The starting design is an antibody Fv modelled against a phage tail assembly protein from Pseudomonadaceae, possibly just one domain of it. All structures and effects on binding described here are computed, and none has been measured.

Target sequence: MAEPLSFTLKFPFKNAAGDTISKLPIKRLKRKDISAAQTHTKDEAAMEDILVAKLLGITIEDLVEFDIADSKLATEVLREMANGGDLAAVLGRGAVAGAEAAAV

Starting design: VH: QVQLKESGPGLVAPSQSLSITCTVSGFSLTDGNVHWVRQPPGKGLEWLGMMLTSGLPVYNSALKSRLSISKDNSKSQVFLKMNSLQTDDTAMYYCASEVNFELIAIDYWGQGTSVTVSS VL: DIVMTQSPSSLAMSVGQKVTMNCKSSQSLLDEEDGKNYLAWYQQKPGQSPKLLIYFASNRYSGVPDRFIGSGSGTDFTLTISSVEAEDLADYFCQQTYEFPLTFGGGTKVEIK

Backbone model:
Amino acid sequence: MAEPLSFTLKFPFKNAAGDTISKLPIKRLKRKDISAAQTHTKDEAAMEDILVAKLLGITIEDLVEFDIADSKLATEVLREMANGGDLAAVLGRGAVAGAEAAAV
Amino acid sequence: QVQLKESGPGLVAPSQSLSITCTVSGFSLTDGNVHWVRQPPGKGLEWLGMMLTSGLPVYNSALKSRLSISKDNSKSQVFLKMNSLQTDDTAMYYCASEVNFELIAIDYWGQGTSVTVSS
Amino acid sequence: DIVMTQSPSSLAMSVGQKVTMNCKSSQSLLDEEDGKNYLAWYQQKPGQSPKLLIYFASNRYSGVPDRFIGSGSGTDFTLTISSVEAEDLADYFCQQTYEFPLTFGGGTKVEIK
């Protein structure tokens, strides 16, 4: 009964549809998700954006509105997921940093 | 014609680092993924990791602390580095391609390069 | 990690006989969204690199003879050589391509008597 991992934005925002983007459940990527992204684009940055958007369950349009700190952490989550690393540790670093920034 | 060729040191002392270069032809590294796979003598295959077209490496988590995969698109080269070698790292090392993404399988293999870890 | 188990570890057959080898995964390789089984088979002849035989459990790669037949779904997969030839002397490996890390089975060695 473990809680699913979530990505919490340091800087939440309201998207064009009026939804508040603040906490997103993380979806593990499958091999087919990578193949679909690679078929879609040859642009390396665009491919990473597609994969990050997929793991967060959001659109590219929402992702491009992320604060740069949140974009950086989201990319780190992708890297840790690809390497079988400790997602909870990566997410904990981001959550702690975001809480400290809000307090200041 | 897709081709891959590994070039490595052959013999490496224990605790040293291994560097292998995979030179590809017949596709651009922006159009195909490159896998690294090793095979100890007389044994099965172990997937080490891969280089995606985006430049994102993916590692086997059991080995990630010792592995580094990088590429140079302009030279058509993918690099494998492995630190802290031990005798059980003795194997044939292959690079292999995934250029037909709809297959989601390794479609071409290099000839392999033999690496022996011995004092 | 998805563990891939192959059986038997080795077998020997006469030319013209049917060869059957099995591959079992520790979890399902069937993707419910596309209905595909993410399983590949490779052939490695003595002294050679592996070569792709089968992708998505049952599709022959280009140039692979019709005698190589992949079947199975979910966790249980079979590679069959309907009438073995002398040139089929090789090790055969399955690989799951469903999730990282990508993992191989231990192999089946096919010998021709």

Numbering runs sequentially along each chain, and binder residues are called heavy or light. The Fv sits on a largely helical surface. Light Asp31 and Glu33 form salt bridges at the target's Lys30 and Lys32, while heavy Glu98 pairs with target Arg31. Heavy Asn33 and Thr53 hydrogen-bond to target Gln38. Heavy CDR-H2 also lies against target Ile34, Met47, Leu78, Ala82 and Asn83.

What happens when the starting design takes the swaps heavy T53P/G55P/F101G?

Result: Predicted binding is about the same. Heavy Pro53 gives up threonine's hydrogen bond to target Gln38 and rests against Gln38 and Met47 instead. Heavy Pro55 presses on target Glu44, which glycine only grazed, and its backbone bonds to target Arg79. Heavy Gly101 keeps the backbone bond to target Ser35 but lacks the ring that touched Gln38. Gains and losses may cancel.

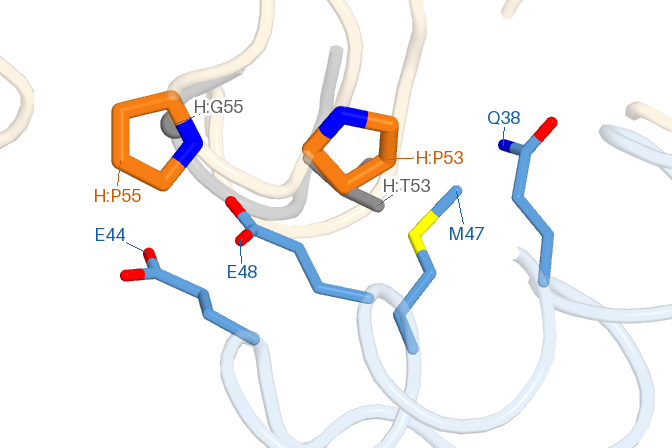
Heavy T53P/G55P near target Gln38, Glu44, Met47 and Glu48, with old side chains gray, new ones orange and target residues blue. These views use one predicted model apiece and draw its polar contacts as dashes; only those that persist from model to model count as bonds in the text.

How does the related candidate heavy T53P/G55L/E102G fare?

Result: It is expected to bind about as well as the starting design. Heavy Pro53 again trades a hydrogen bond for packing, and heavy Leu55 reaches target Glu44. Heavy Glu102 only brushed target Ser35, so glycine has little contact to lose there. The starting design remains the current lead.

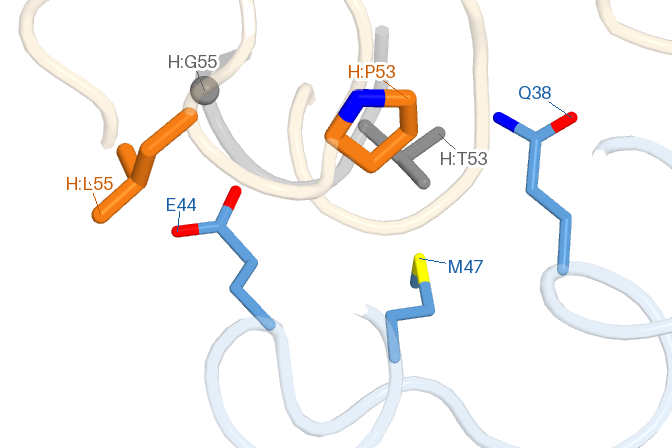
Heavy T53P/G55L beside target Gln38, Glu44 and Met47.

What does light Y38Q do in CDR-L1?

Result: The swap leaves predicted binding essentially unchanged. The tyrosine ring lay against target Lys32, whereas glutamine makes no lasting contact. Several heavy-chain contacts shift too, but the ring appears dispensable in this setting.

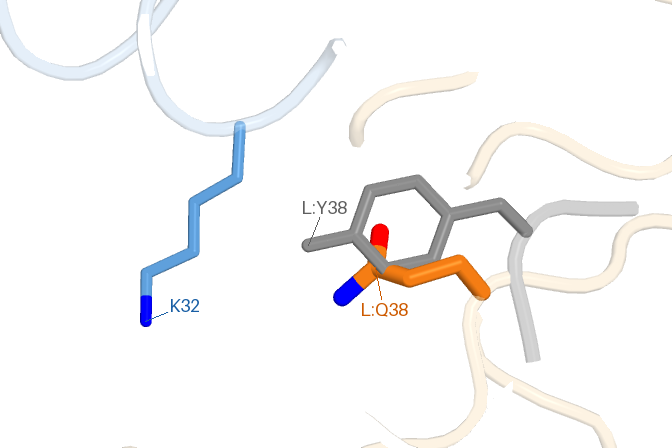
Light Y38Q next to target Lys32.

What about heavy Y59N, at the end of CDR-H2?

Result: This swap is predicted to boost binding. Tyrosine touched target Asn83 and made a backbone hydrogen bond with it. Asparagine still touches and hydrogen-bonds to Asn83, and adds a backbone-to-backbone bond with target Ala82. A compact amide probably suits this polar helix end, even though heavy framework links to target Glu44 and Glu80 disappear. This candidate becomes the current lead.

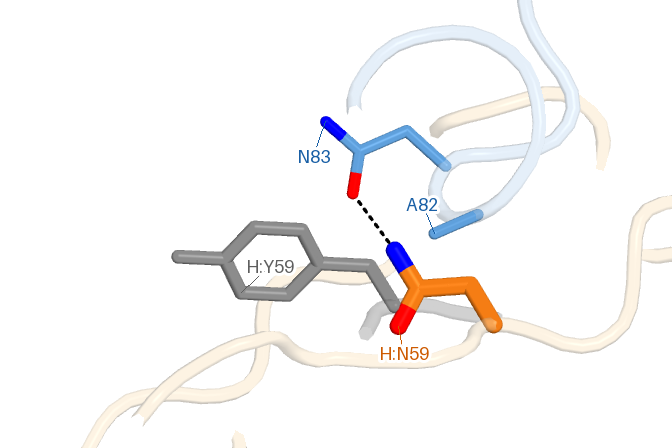
Heavy Y59N with target Ala82 and Asn83.

What does heavy T53P do by itself in this lead?

Result: The candidate is predicted to bind worse. Proline has no hydroxyl to bond with target Gln38, and here it only skims Gln38, Glu44 and Met47. In the earlier candidates it packed more closely and came with other swaps, which may have masked the cost.

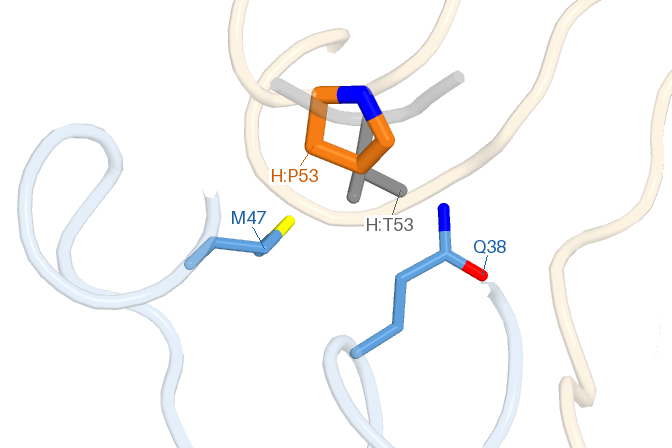
Heavy T53P beside target Gln38 and Met47.

Does light L30Y make a difference?

Result: Predicted binding holds steady. Neither leucine nor tyrosine makes sustained contact with the target, so the aromatic ring seems to have nothing to engage.

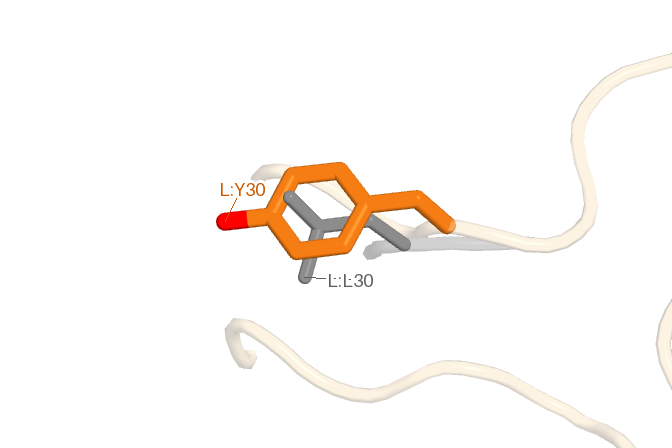
Light L30Y, with no target residue close enough to be drawn.

How do the conservative swaps heavy T53S/S54T and light D34E combine?

Result: They are expected to give a weaker binder. Heavy Ser53 preserves the hydrogen bond to target Gln38, but heavy Thr54 touches only target Met47, where serine also reached Glu44. Light residue 34 stays at the fringe of target Lys32, and heavy Ile104 loses contact with that lysine. These small packing losses may add up, though no one swap can be blamed.

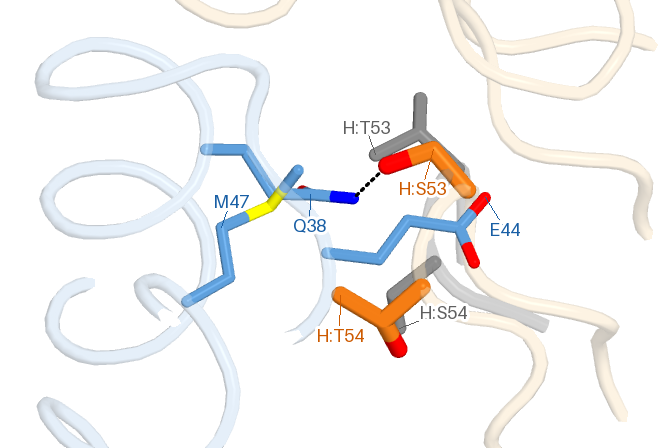
Heavy T53S/S54T near target Gln38, Glu44 and Met47.

What follows from heavy L56A with light Y98E/F100D?

Result: The combination is predicted to diminish binding. Heavy Leu56 nestled against target Leu78, Arg79 and Ala82, and alanine is too short to do so. Light Asp100 loses phenylalanine's packing on target Arg31 and Ile34. Light Glu98 gains a salt bridge to target Lys30, but the loss of hydrophobic contact probably outweighs it.

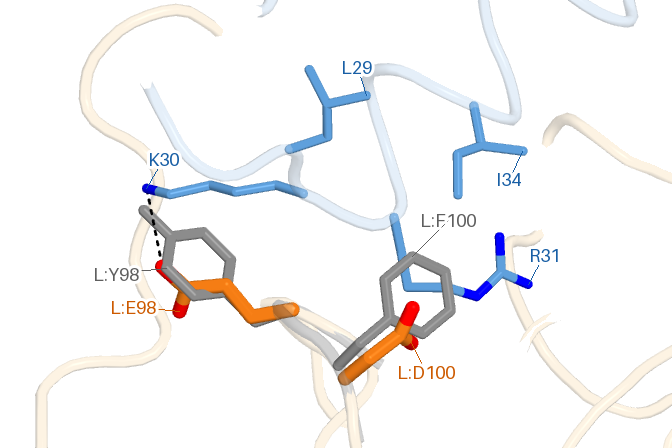
Light Y98E/F100D with target Leu29, Lys30, Arg31 and Ile34.

And heavy T53A/L56K together with light D31R/F100T?

Result: This candidate is predicted to bind far worse. It has no reliable modelled pose, so only the old contacts offer clues. Heavy Ala53 cannot supply threonine's bond to target Gln38, heavy Lys56 brings a positive charge toward target Leu78 and Arg79, and light Thr100 lacks the ring that covered target Ile34. Light Arg31 replaces an acid paired with target Lys32, inviting repulsion. Any of these could contribute.

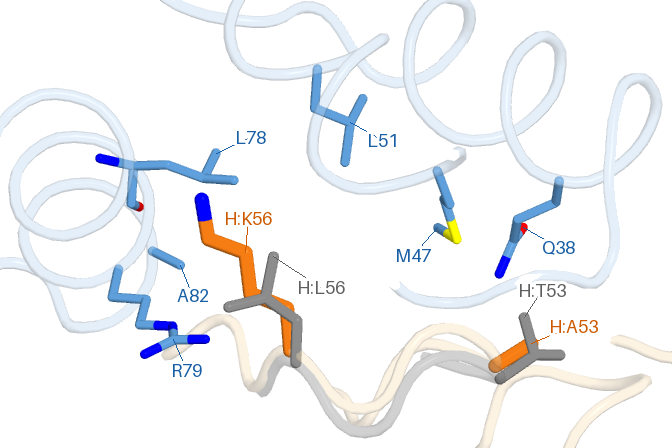
Heavy T53A/L56K, laid onto the earlier design's pose, near target Gln38, Met47, Leu51, Leu78, Arg79 and Ala82.

Where do heavy N59G/F101G and light D31T leave the design?

Result: A weaker binder is expected. Heavy Gly59 keeps the backbone bond to target Ala82 but loses Asn83. Heavy Gly101 leaves target Gln38 and hardly meets Ser35. Light Thr31 still touches target Lys32, without the salt bridge. The bond from heavy Thr53 to Gln38 also goes, and a new pairing of light Glu99 with target Lys30 apparently cannot compensate.

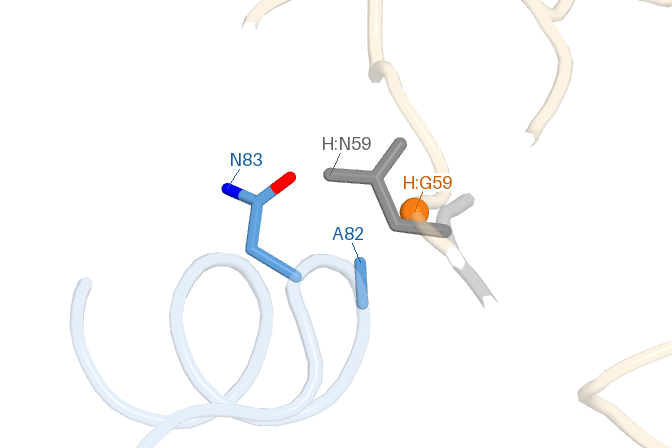
Heavy N59G beside target Ala82 and Asn83.

What is the effect of light L102M in CDR-L3?

Result: It is predicted to bind much like the current lead. Leucine and methionine both rest against target Arg31, and these similarly sized nonpolar side chains seem interchangeable here.

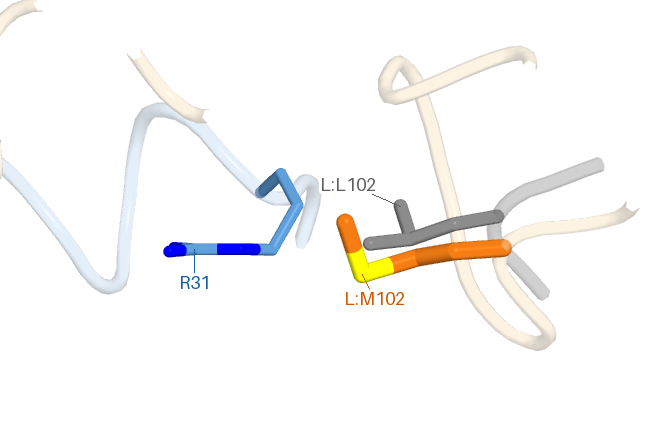
Light L102M against target Arg31.

How does CDR-H2 respond to heavy M50D/S54A/V58K?

Result: These swaps are predicted to diminish binding sharply, and the model settles on no dependable pose. Heavy Ser54 had packed against target Glu44 and Met47, while heavy Met50 and Val58 only grazed target Arg31 and Ala82, respectively. Such modest contacts do not explain the drop. Replacing two nonpolar residues with charged ones may disturb the loop's own packing.

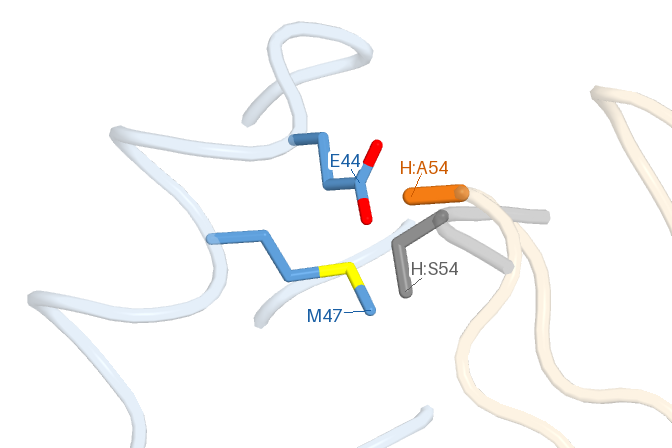
Heavy S54A near target Glu44 and Met47.

What comes of heavy S54D with light D31E/E33D/Y98D?

Result: The candidate is expected to be a stronger binder. Light Glu31, longer than aspartate, forms salt bridges with both target Lys30 and Lys32, where the lead reached only Lys32. Light Asp33 keeps its bridge to Lys32. Light Asp98 replaces tyrosine's hydrogen bond and packing at Lys30 with a salt bridge, retaining the backbone bond to target Arg31, and light Glu99 now pairs with Lys30 too. Heavy Asp54 packs much as serine did. Fuller charge pairing around the lysines is the likely reason, though no swap is isolated. All four carry forward into the current lead.

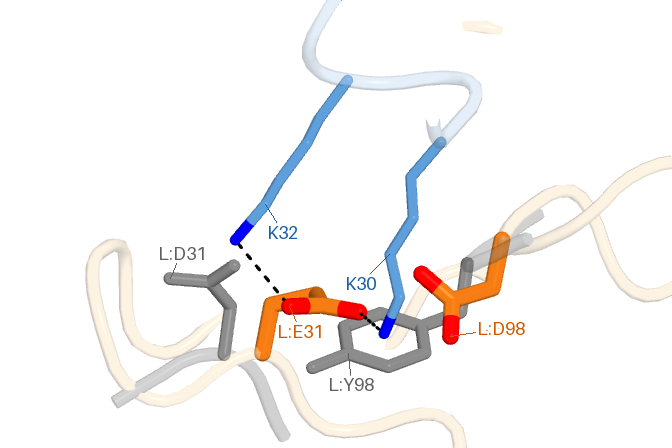
Light D31E/Y98D with target Lys30 and Lys32.

What happens with heavy T30G and light Y38F/D98N/F100Y?

Result: It is predicted to bind much worse. Light Asn98 resembles aspartate in shape but is uncharged, and it loses both the salt bridge to target Lys30 and the backbone bond to Arg31. Light Glu99 lets go of Lys30 as well. The rings at light 38 and 100 still pack on the target, and heavy residue 30 remains peripheral. This points toward the weakened hold on Lys30, without proving it.

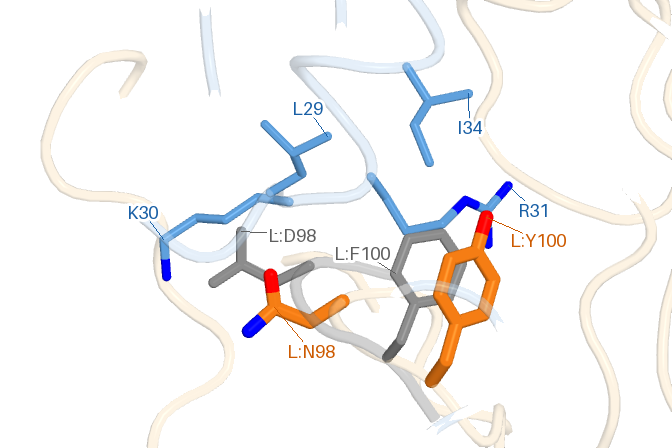
Light D98N/F100Y near target Leu29, Lys30, Arg31 and Ile34.

What does removing a side chain with heavy D54G do?

Result: Predicted binding hardly moves. Aspartate packed on target Glu44 and Met47, and glycine scarcely reaches either. An acid beside a glutamate may offer little net benefit, which suggests that heavy Asp54 added little to the earlier gain.

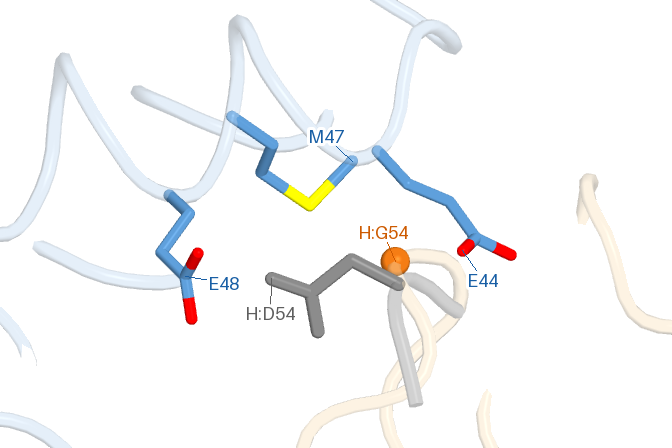
Heavy D54G beside target Glu44, Met47 and Glu48.

How about heavy D54M/G55P with light F100L?

Result: Together they are predicted to boost binding. Heavy Met54 extends across target Glu44, Met47 and Glu48, and heavy Pro55 packs on Glu44 where glycine had no steady contact. Light Leu100 only brushes target Ile34, giving up phenylalanine's closer packing there and on Arg31. A long, uncharged side chain and a stiffer CDR-H2 plausibly suit this helix face, although the credit cannot be divided. The current lead now carries all three swaps.

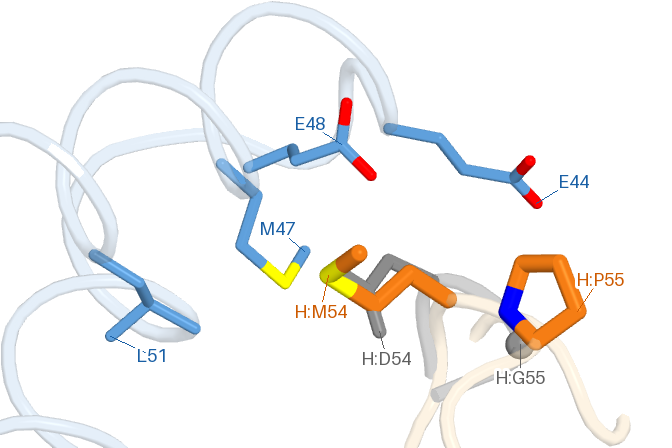
Heavy D54M/G55P against target Glu44, Met47, Glu48 and Leu51.

What does the polar swap heavy L52Q bring?

Result: The candidate is predicted to bind worse. Glutamine touches target Ile34 as leucine did, and heavy Met50 even gains contact with target Arg31 and Ile34. The contacts alone do not account for the decline, but burying an amide against isoleucine is probably less favorable than burying leucine.

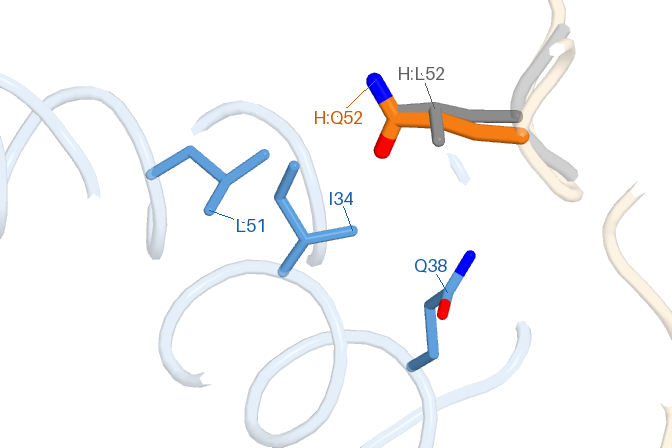
Heavy L52Q near target Ile34, Gln38 and Leu51.

What does heavy D31E do in CDR-H1?

Result: No real change in binding is predicted. Aspartate formed a salt bridge with target Lys42, whereas glutamate finds no stable partner. That bridge seems to contribute little, and the current lead stays.

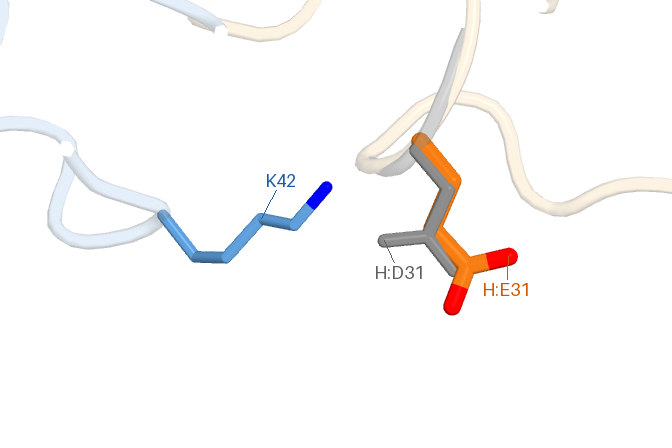
Heavy D31E next to target Lys42.

The best design overall carries heavy S54M/G55P/Y59N and light D31E/E33D/Y98D/F100L. It is predicted to bind far better than the starting design, with a confidently modelled interface.

Final design: VH: QVQLKESGPGLVAPSQSLSITCTVSGFSLTDGNVHWVRQPPGKGLEWLGMMLTMPLPVNNSALKSRLSISKDNSKSQVFLKMNSLQTDDTAMYYCASEVNFELIAIDYWGQGTSVTVSS VL: DIVMTQSPSSLAMSVGQKVTMNCKSSQSLLEEDDGKNYLAWYQQKPGQSPKLLIYFASNRYSGVPDRFIGSGSGTDFTLTISSVEAEDLADYFCQQTDELPLTFGGGTKVEIK

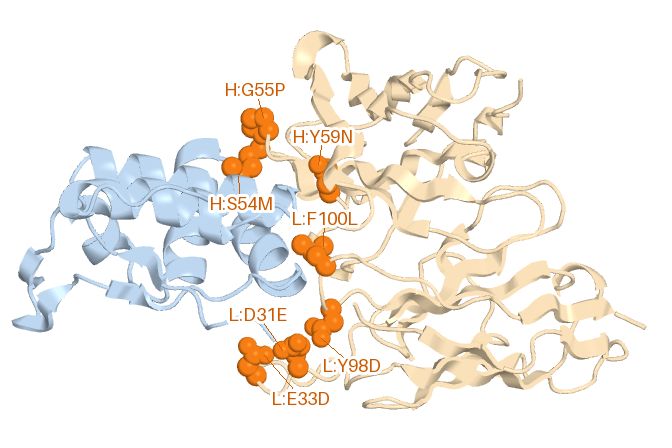
The whole final complex, with the target pale blue, the binder pale orange and side chains that differ from the start as orange spheres.

For this target, the predictions favor acidic side chains around its Lys30, Arg31 and Lys32, supplied by light Glu31, Asp33, Asp98 and Glu99 and by heavy Glu98. They favor nonpolar packing from CDR-H2: heavy Leu52 on target Ile34, Leu56 near target Leu78 and Ala82, and the Met54 and Pro55 pair along the target helix bearing Glu44 and Met47. Small polar residues complete the fit, with heavy Thr53 bonding to target Gln38 and heavy Asn59 to target Ala82 and Asn83. Light 30, 38 and 102 and heavy 31 tolerate the single swaps tried.

The clearest things to avoid are glutamine at heavy 52 and proline alone at heavy 53. Evidence from combined swaps also argues against removing or reversing the negative charge at light 31 or 98, shortening or charging heavy Leu56, charging heavy 50 and 58, and placing polar residues at light 100.